# Substitutions in a minibinder against a Thiothrix protein

The target was a putative restriction endonuclease domain-containing protein from Thiothrix, possibly a single domain of it.

Target sequence: MLNADNERIELINGEIIKRPMARSEHALVQSGLSDEILPFKRKDGIDGWWIMTEISVRYHEHHCPTHDLAGWRKERVPARPTGIMETLPDWVCEITSPGHEHKDLFAVNC

Starting binder: MISIKELIKNGEPPFFGKKEPKPIPISRLGLMYVKARKVNKDTGEATFLHLKTGLLVKIIILKETYEKEYLN

Backbone model:
Amino acid sequence: MLNADNERIELINGEIIKRPMARSEHALVQSGLSDEILPFKRKDGIDGWWIMTEISVRYHEHHCPTHDLAGWRKERVPARPTGIMETLPDWVCEITSPGHEHKDLFAVNC
Amino acid sequence: MISIKELIKNGEPPFFGKKEPKPIPISRLGLMYVKARKVNKDTGEATFLHLKTGLLVKIIILKETYEKEYLN
């Protein structure tokens, strides 16, 4: 039974979309990728990265998707960020099952 | 700007960096290249298969952000 706690909601082009529940295989891939990039996360100064999991990014007032992983060079975000990210990431990563690729995170294809 | 194809060819995904420690090859992550597509003029998407789970890993690079933030 689906959990009535809908904290996994994101705003996609002005619409509220329920984010799919994470499964163990998804979580393991996400965790494993995060572990492999750990040395870049720990670098200080302009050569380092802010790399976050399960992070919401405001691309527009009405478009705030949540990414499985996303990265910002610390040069672009020199202070430790807080809250929803309003600086565009350098890259994002999405982990999906084949045939369940329904979210267009860059619907600005308009 | 580094294209998705060049990134895969060089084994240097953007979140691995180009300084020490050395970039981690895609194959070490248990990923296999599947395809790439141009989402728009400044955004590319590369899709990889995670071999152990069968899940797809899509990495999307935002060229416009890089050029705006680093080259200006």

All structures and changes in binding described here came from computation, not measurement.

## The third strand and its surroundings

The first candidate placed isoleucine at binder Leu29 and valine at Leu55, and was predicted to weaken binding. Leu29 had rested against target Leu33 and Glu36, and Leu55 against target Glu25, His26, Ile95 and Ser97. Branching nearer the backbone may have spoiled either fit, but the new complex could not be modelled confidently. The starting design remained the current lead.

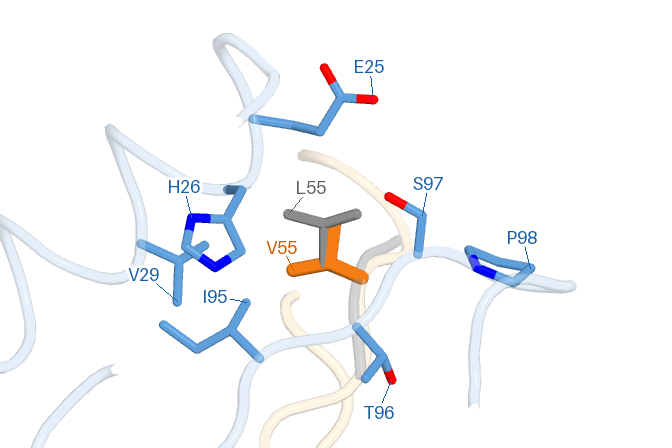
Valine in place of Leu55 near target Glu25, His26, Ile95 and Ser97, with the old side chain gray, the new one orange and target residues blue. Here and below, any dashes link polar atoms that lie close in one sampled model; a bond that most other predictions lack is treated as absent in the text.

Threonine in place of both Ser3 and Ile60 was predicted to strengthen binding, and both were carried forward. Position 3 made no stable contact before or after. Thr60 kept the backbone hydrogen bond to target Val92 but lost isoleucine's packing against target Val92 and Phe106, so the contacts did not account for the gain.

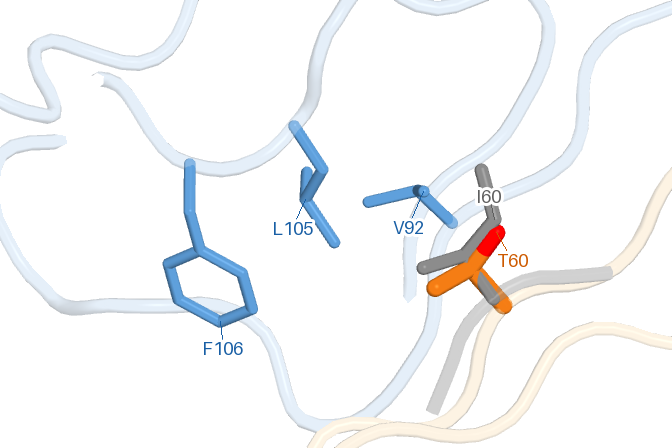
Threonine in place of Ile60, beside target Val92, Leu105 and Phe106.

Alanine in place of Thr60, with glycine in place of Leu71, was predicted to be tolerated, leaving the current lead unchanged. The binder shifted, and Ala60 met target Leu105 while preserving the bond to target Val92, which requires no particular side chain. Position 71 stayed off the interface.

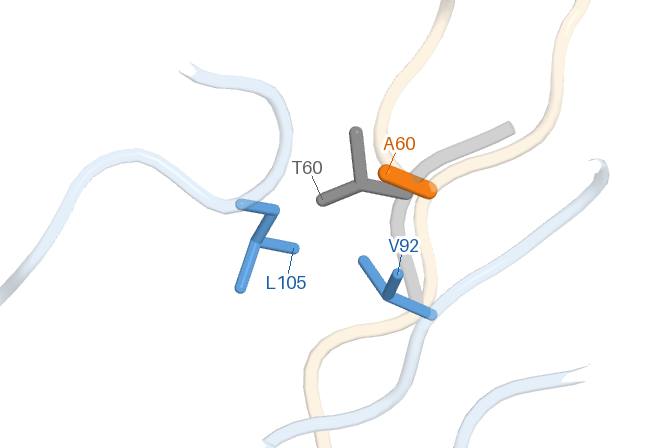
Alanine in place of Thr60, beside target Val92 and Leu105.

Methionine in place of Ile61 and glutamate in place of Thr65 were together predicted to be severely damaging, and were discarded. Ile61 had grazed target Asp90 and Trp91, while Thr65 had packed against that aspartate. A longer, acidic side chain could crowd or repel it, although the candidate's pose was too uncertain to confirm this.

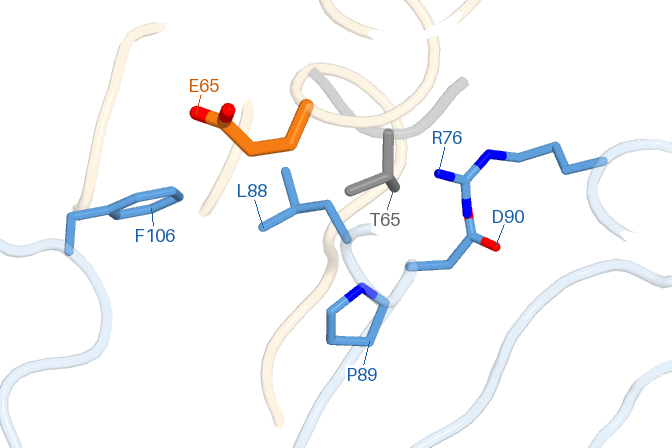
Glutamate in place of Thr65, overlaid on the earlier pose near target Arg76, Pro89 and Asp90.

## The second strand, first helix and loops

A candidate with leucine in place of Lys5 and tryptophan in place of Thr43 outperformed the current lead in silico and replaced it. Position 5 had no persistent contact in either form. Thr43 had touched target Phe106, whereas Trp43 lay against target Pro89 and Leu105, nonpolar partners suited to a broad ring. The binder also moved, bringing its Ile4 onto target Ile37 and Trp91 and its Ile61 onto the same tryptophan. This added hydrophobic packing plausibly helped, though neither substitution was tested alone.

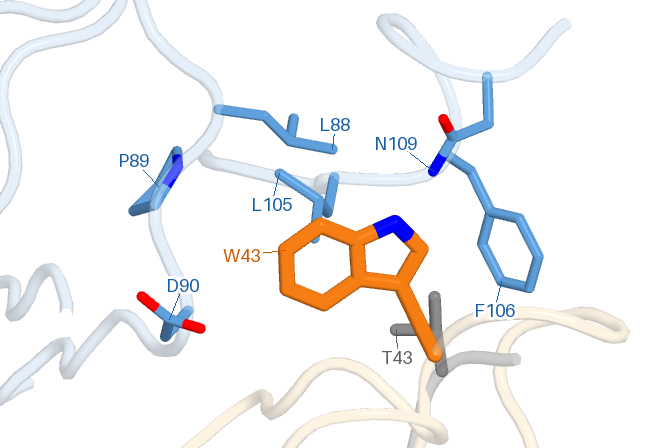
Tryptophan in place of Thr43, near target Pro89, Leu105 and Phe106.

Predicted binding was essentially unchanged by glutamate in place of Asn10 and leucine in place of Glu12, and neither was kept. Both positions lacked stable target contacts throughout, consistent with their indifference to these changes in charge.

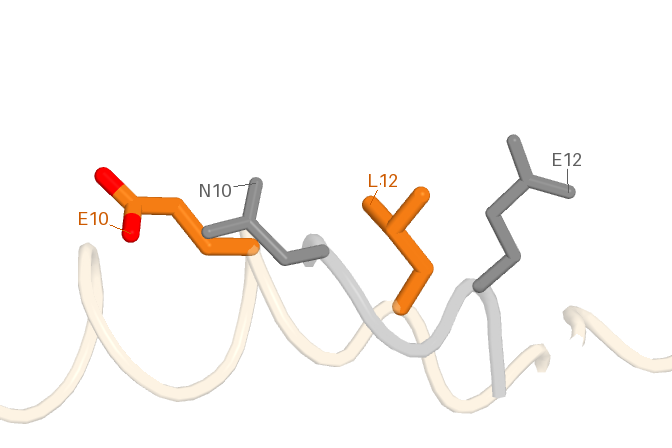
Glutamate in place of Asn10 and leucine in place of Glu12, with no target residue close enough to show.

Aspartate in place of Arg28, combined with methionine in place of Leu55, was computed to be neutral and was not adopted. Arg28 had only brushed target Glu36, so little was lost when the aspartate made no contact. Flexible Met55 retained leucine's partners and also reached target Val29 and Thr96, without a net benefit to the candidate.

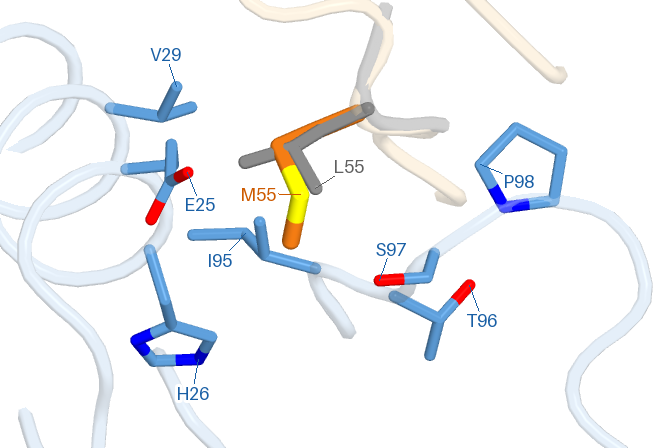
Methionine in place of Leu55, among target Glu25, His26, Val29, Ile95 and Thr96.

With valine in place of Ile4 and tryptophan in place of Arg28, the next candidate matched the current lead in silico without displacing it. The shorter Val4 lost target Trp91 and scarcely reached target Ile37, while Trp28 settled against target Gly32 and Glu36. The loss and gain may have offset each other.

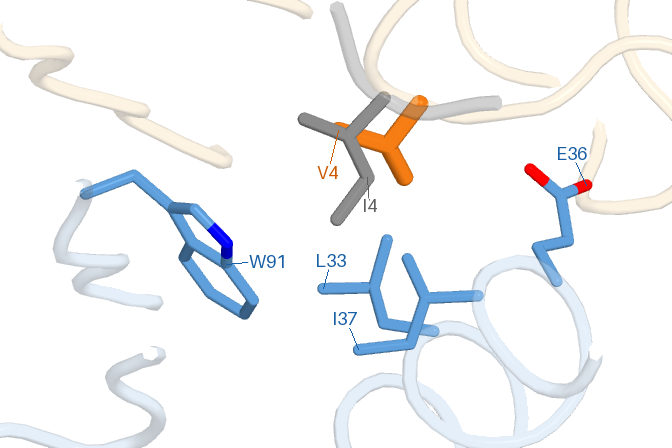
Valine in place of Ile4, near target Leu33, Ile37 and Trp91.

Leucine in place of Arg37 and phenylalanine in place of Leu56 were computed to be unfavorable as a pair, and were dropped. Phe56 reproduced leucine's backbone bond to target Thr96 and its packing on target Pro98. Leu37 lost arginine's marginal contact with target Asp104. Removing a positive charge near that acid may have mattered, but the contacts offered no firm explanation.

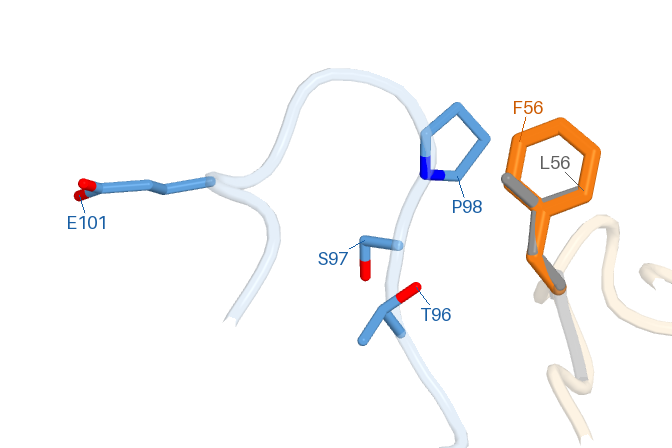
Phenylalanine in place of Leu56, beside target Thr96, Pro98 and Glu101.

Aspartate in place of His50, together with alanine in place of Leu55, was predicted to be tolerated, and the current lead stood. Asp50 still packed against target Val29. Ala55 no longer reached target Glu25 or His26 and only skimmed target Ile95 and Ser97, suggesting that this site did not need to be completely filled.

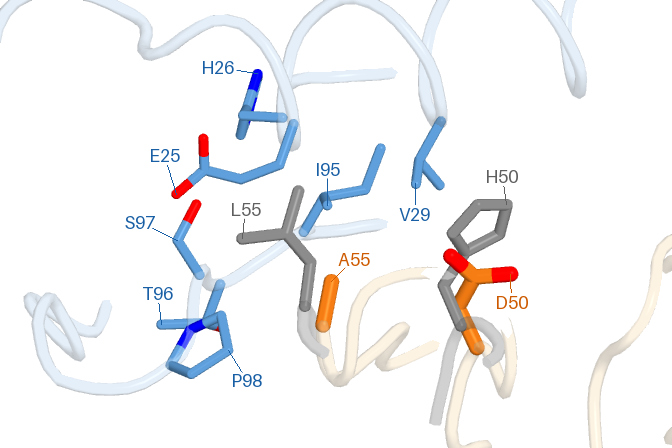
Alanine in place of Leu55 and aspartate in place of His50, near target Glu25, His26, Val29 and Ile95.

## The helices and the strand pairing

Alanine in place of Gly11 and isoleucine in place of Tyr70 were predicted to be advantageous, and this candidate became the current lead. Neither position held a steady target contact before or after. Elsewhere, binder Ile2 gained target Trp49 as binder Ile4 left target Ile37. Alanine favors helices more than glycine does and might have steadied the first helix, but that was only an inference from a paired change.

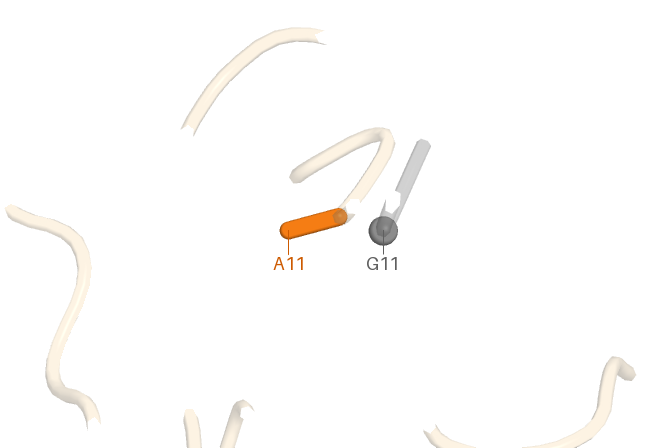
Alanine in place of Gly11, with no target residue within drawing range.

Glycine in place of Thr3 and serine in place of Thr60 had no appreciable effect on predicted binding and were set aside. Gly3 gave up most of threonine's contact with target Glu36. Ser60, like the other residues tried there, maintained the backbone bond to target Val92.

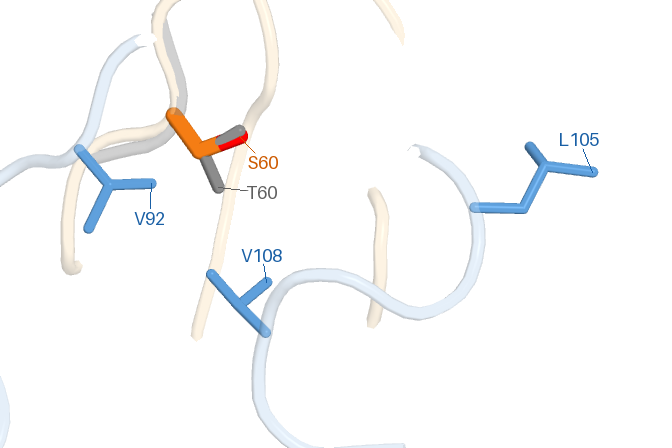
Serine in place of Thr60, beside target Val92, Leu105 and Val108.

Tyrosine in place of Trp43, with histidine in place of Thr65, was predicted to weaken binding sharply; neither was retained. Trp43 had by then spanned target Pro89 and Phe106, but the smaller tyrosine reached only the phenylalanine. His65 kept threonine's hydrogen bond and packing with target Asp90, while binder Leu62 lost its packing there and binder Ile2 left target Phe40 and Trp49. Reduced aromatic coverage or added bulk at position 65 could have been responsible.

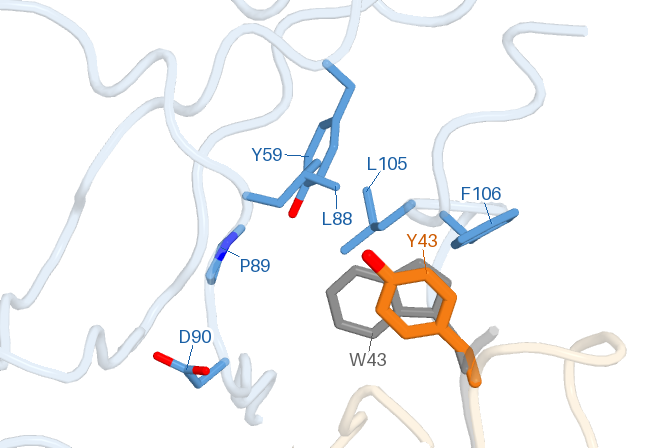
Tyrosine in place of Trp43, near target Pro89, Leu105 and Phe106.

The candidate with methionine in place of Val57 and glutamate in place of Lys68 greatly underperformed in silico and was rejected. Met57 packed against target Leu33 and Cys93, which valine had only grazed. Glu68 abolished lysine's salt bridge to target Glu75, and binder Ile2 again left target Phe40 and Trp49. The charge reversal was a plausible cause, though crowding by methionine could not be excluded.

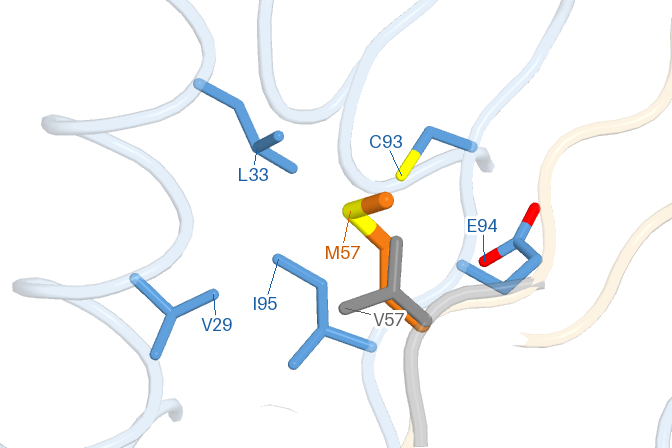
Methionine in place of Val57, among target Val29, Leu33, Cys93 and Ile95.

Glutamine in place of Gly54 and methionine in place of Lys68 were computed to be unfavorable and were not pursued. Position 54 remained at the fringe of target Pro98. The binder shifted, and Met68 traded the salt bridge for backbone bonds to target Asn109 and Cys110, while binder Ile2 lost target Phe40 and Trp49. This result also suggested a preference for positive charge opposite target Glu75.

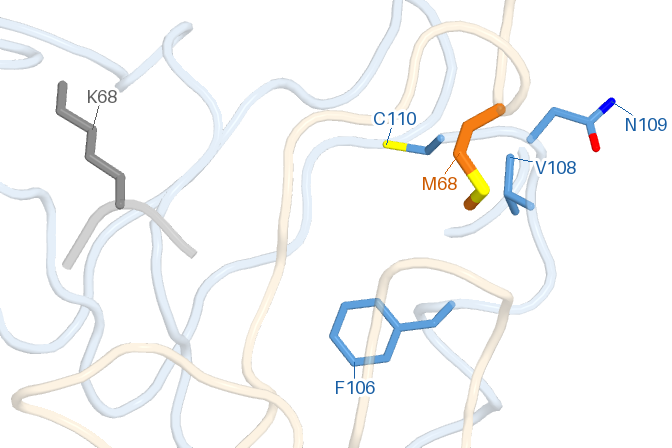
Methionine in place of Lys68 near target Asn109 and Cys110, with the old binder overlaid on the new pose.

## The loops and the ends of the third strand

Aspartate in place of Pro13 and glutamate in place of His50 were predicted to be tolerated, so the current lead was unchanged. Position 13 stayed clear of the target, and Glu50 packed on target Val29 as histidine and aspartate had. Binder Ile2 exchanged target Phe40 and Trp49 for a backbone-mediated bond to target Glu36, indicating that its aromatic contacts could be lost without a computed penalty.

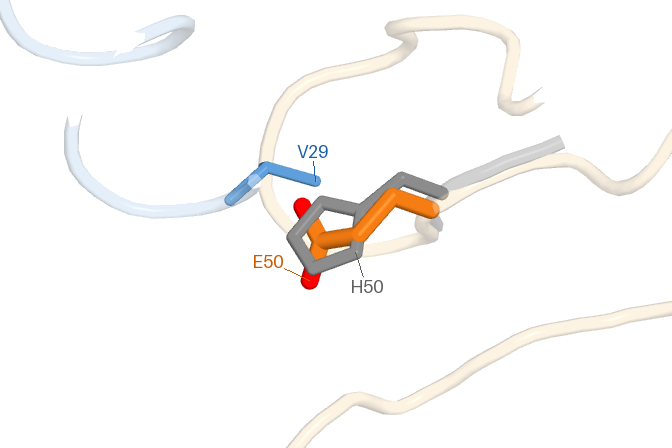
Glutamate in place of His50, beside target Val29.

Isoleucine in place of both Leu55 and Leu62 was predicted to be highly damaging and was not carried forward. The binder moved, and Ile55 kept target Glu25 but lost target His26, Ile95 and Ser97. Ile62 preserved the backbone bond to target Asp90 and added packing on target Leu88 and Pro89. Because alanine and methionine had been accepted at position 55, whereas valine and isoleucine appeared in weaker candidates, branching near the backbone seemed a likelier problem than lost contact alone.

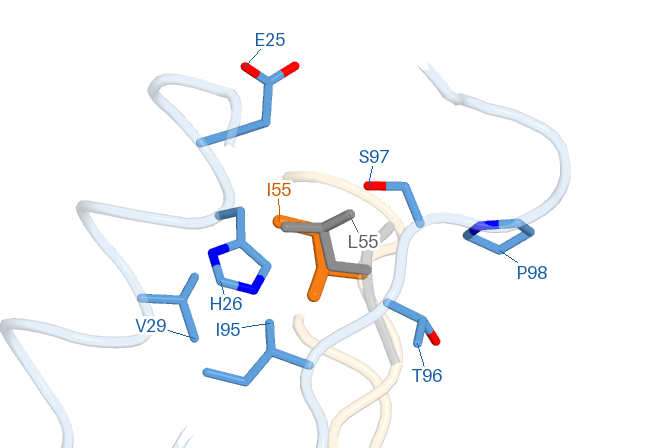
Isoleucine in place of Leu55, near target Glu25, His26, Ile95 and Ser97.

Threonine in place of Ile2, with glutamine in place of Lys58, performed like the current lead in silico and was not kept. Thr2 retained target Phe40 and Trp49 but lost target Trp91. Gln58 kept the backbone bond to target Glu94 and the packing on target Glu101, but not the salt bridge to the latter, which therefore appeared dispensable.

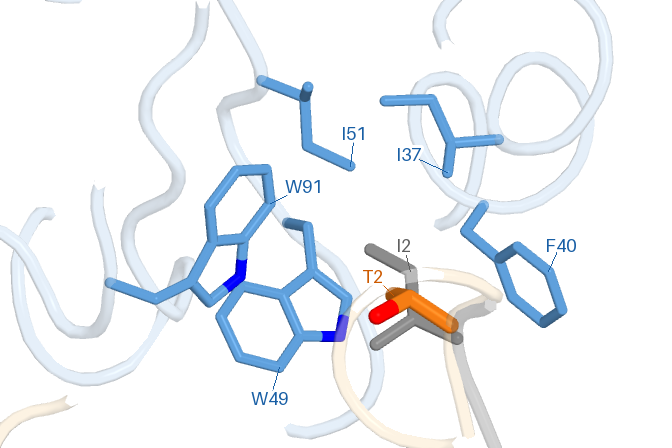
Threonine in place of Ile2, near target Phe40, Trp49 and Trp91.

## The complete interface

The best design carried Thr3, Leu5, Ala11, Trp43, Thr60 and Ile70. It far outperformed the starting binder in silico, and its interface was modelled with confidence.

Final binder: MITILELIKNAEPPFFGKKEPKPIPISRLGLMYVKARKVNKDWGEATFLHLKTGLLVKITILKETYEKEILN

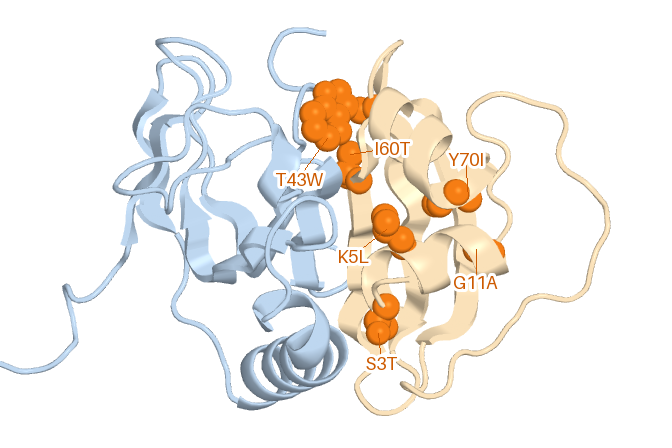
The final complex, with the target pale blue, the binder pale orange and side chains that differ from the start as orange spheres.

The predictions favored a binder strand paired with the target's, through backbone bonds from binder positions 56, 58, 60 and 62 to target Thr96, Glu94, Val92 and Asp90, respectively. Small side chains sufficed at position 60. Around this pairing, they favored tryptophan at binder position 43 over target Pro89 and Phe106, lysine at 68 opposite target Glu75, and compact threonine at 65 beside target Asp90. Aliphatic residues at binder positions 2, 4, 5 and 61 covered the patch formed by target Phe40, Trp49 and Trp91, with some latitude at 2 and 4. Leucine suited binder position 55, and arginine at 37 complemented target Asp104, while positions 28 and 50 accepted varied chemistry.

The changes to avoid, on these predictions, were valine or isoleucine at binder position 55, a smaller ring at 43, larger residues at 65 and loss of the positive charge at 68. Each of these preferences remained an inference, because every substitution was assessed alongside another.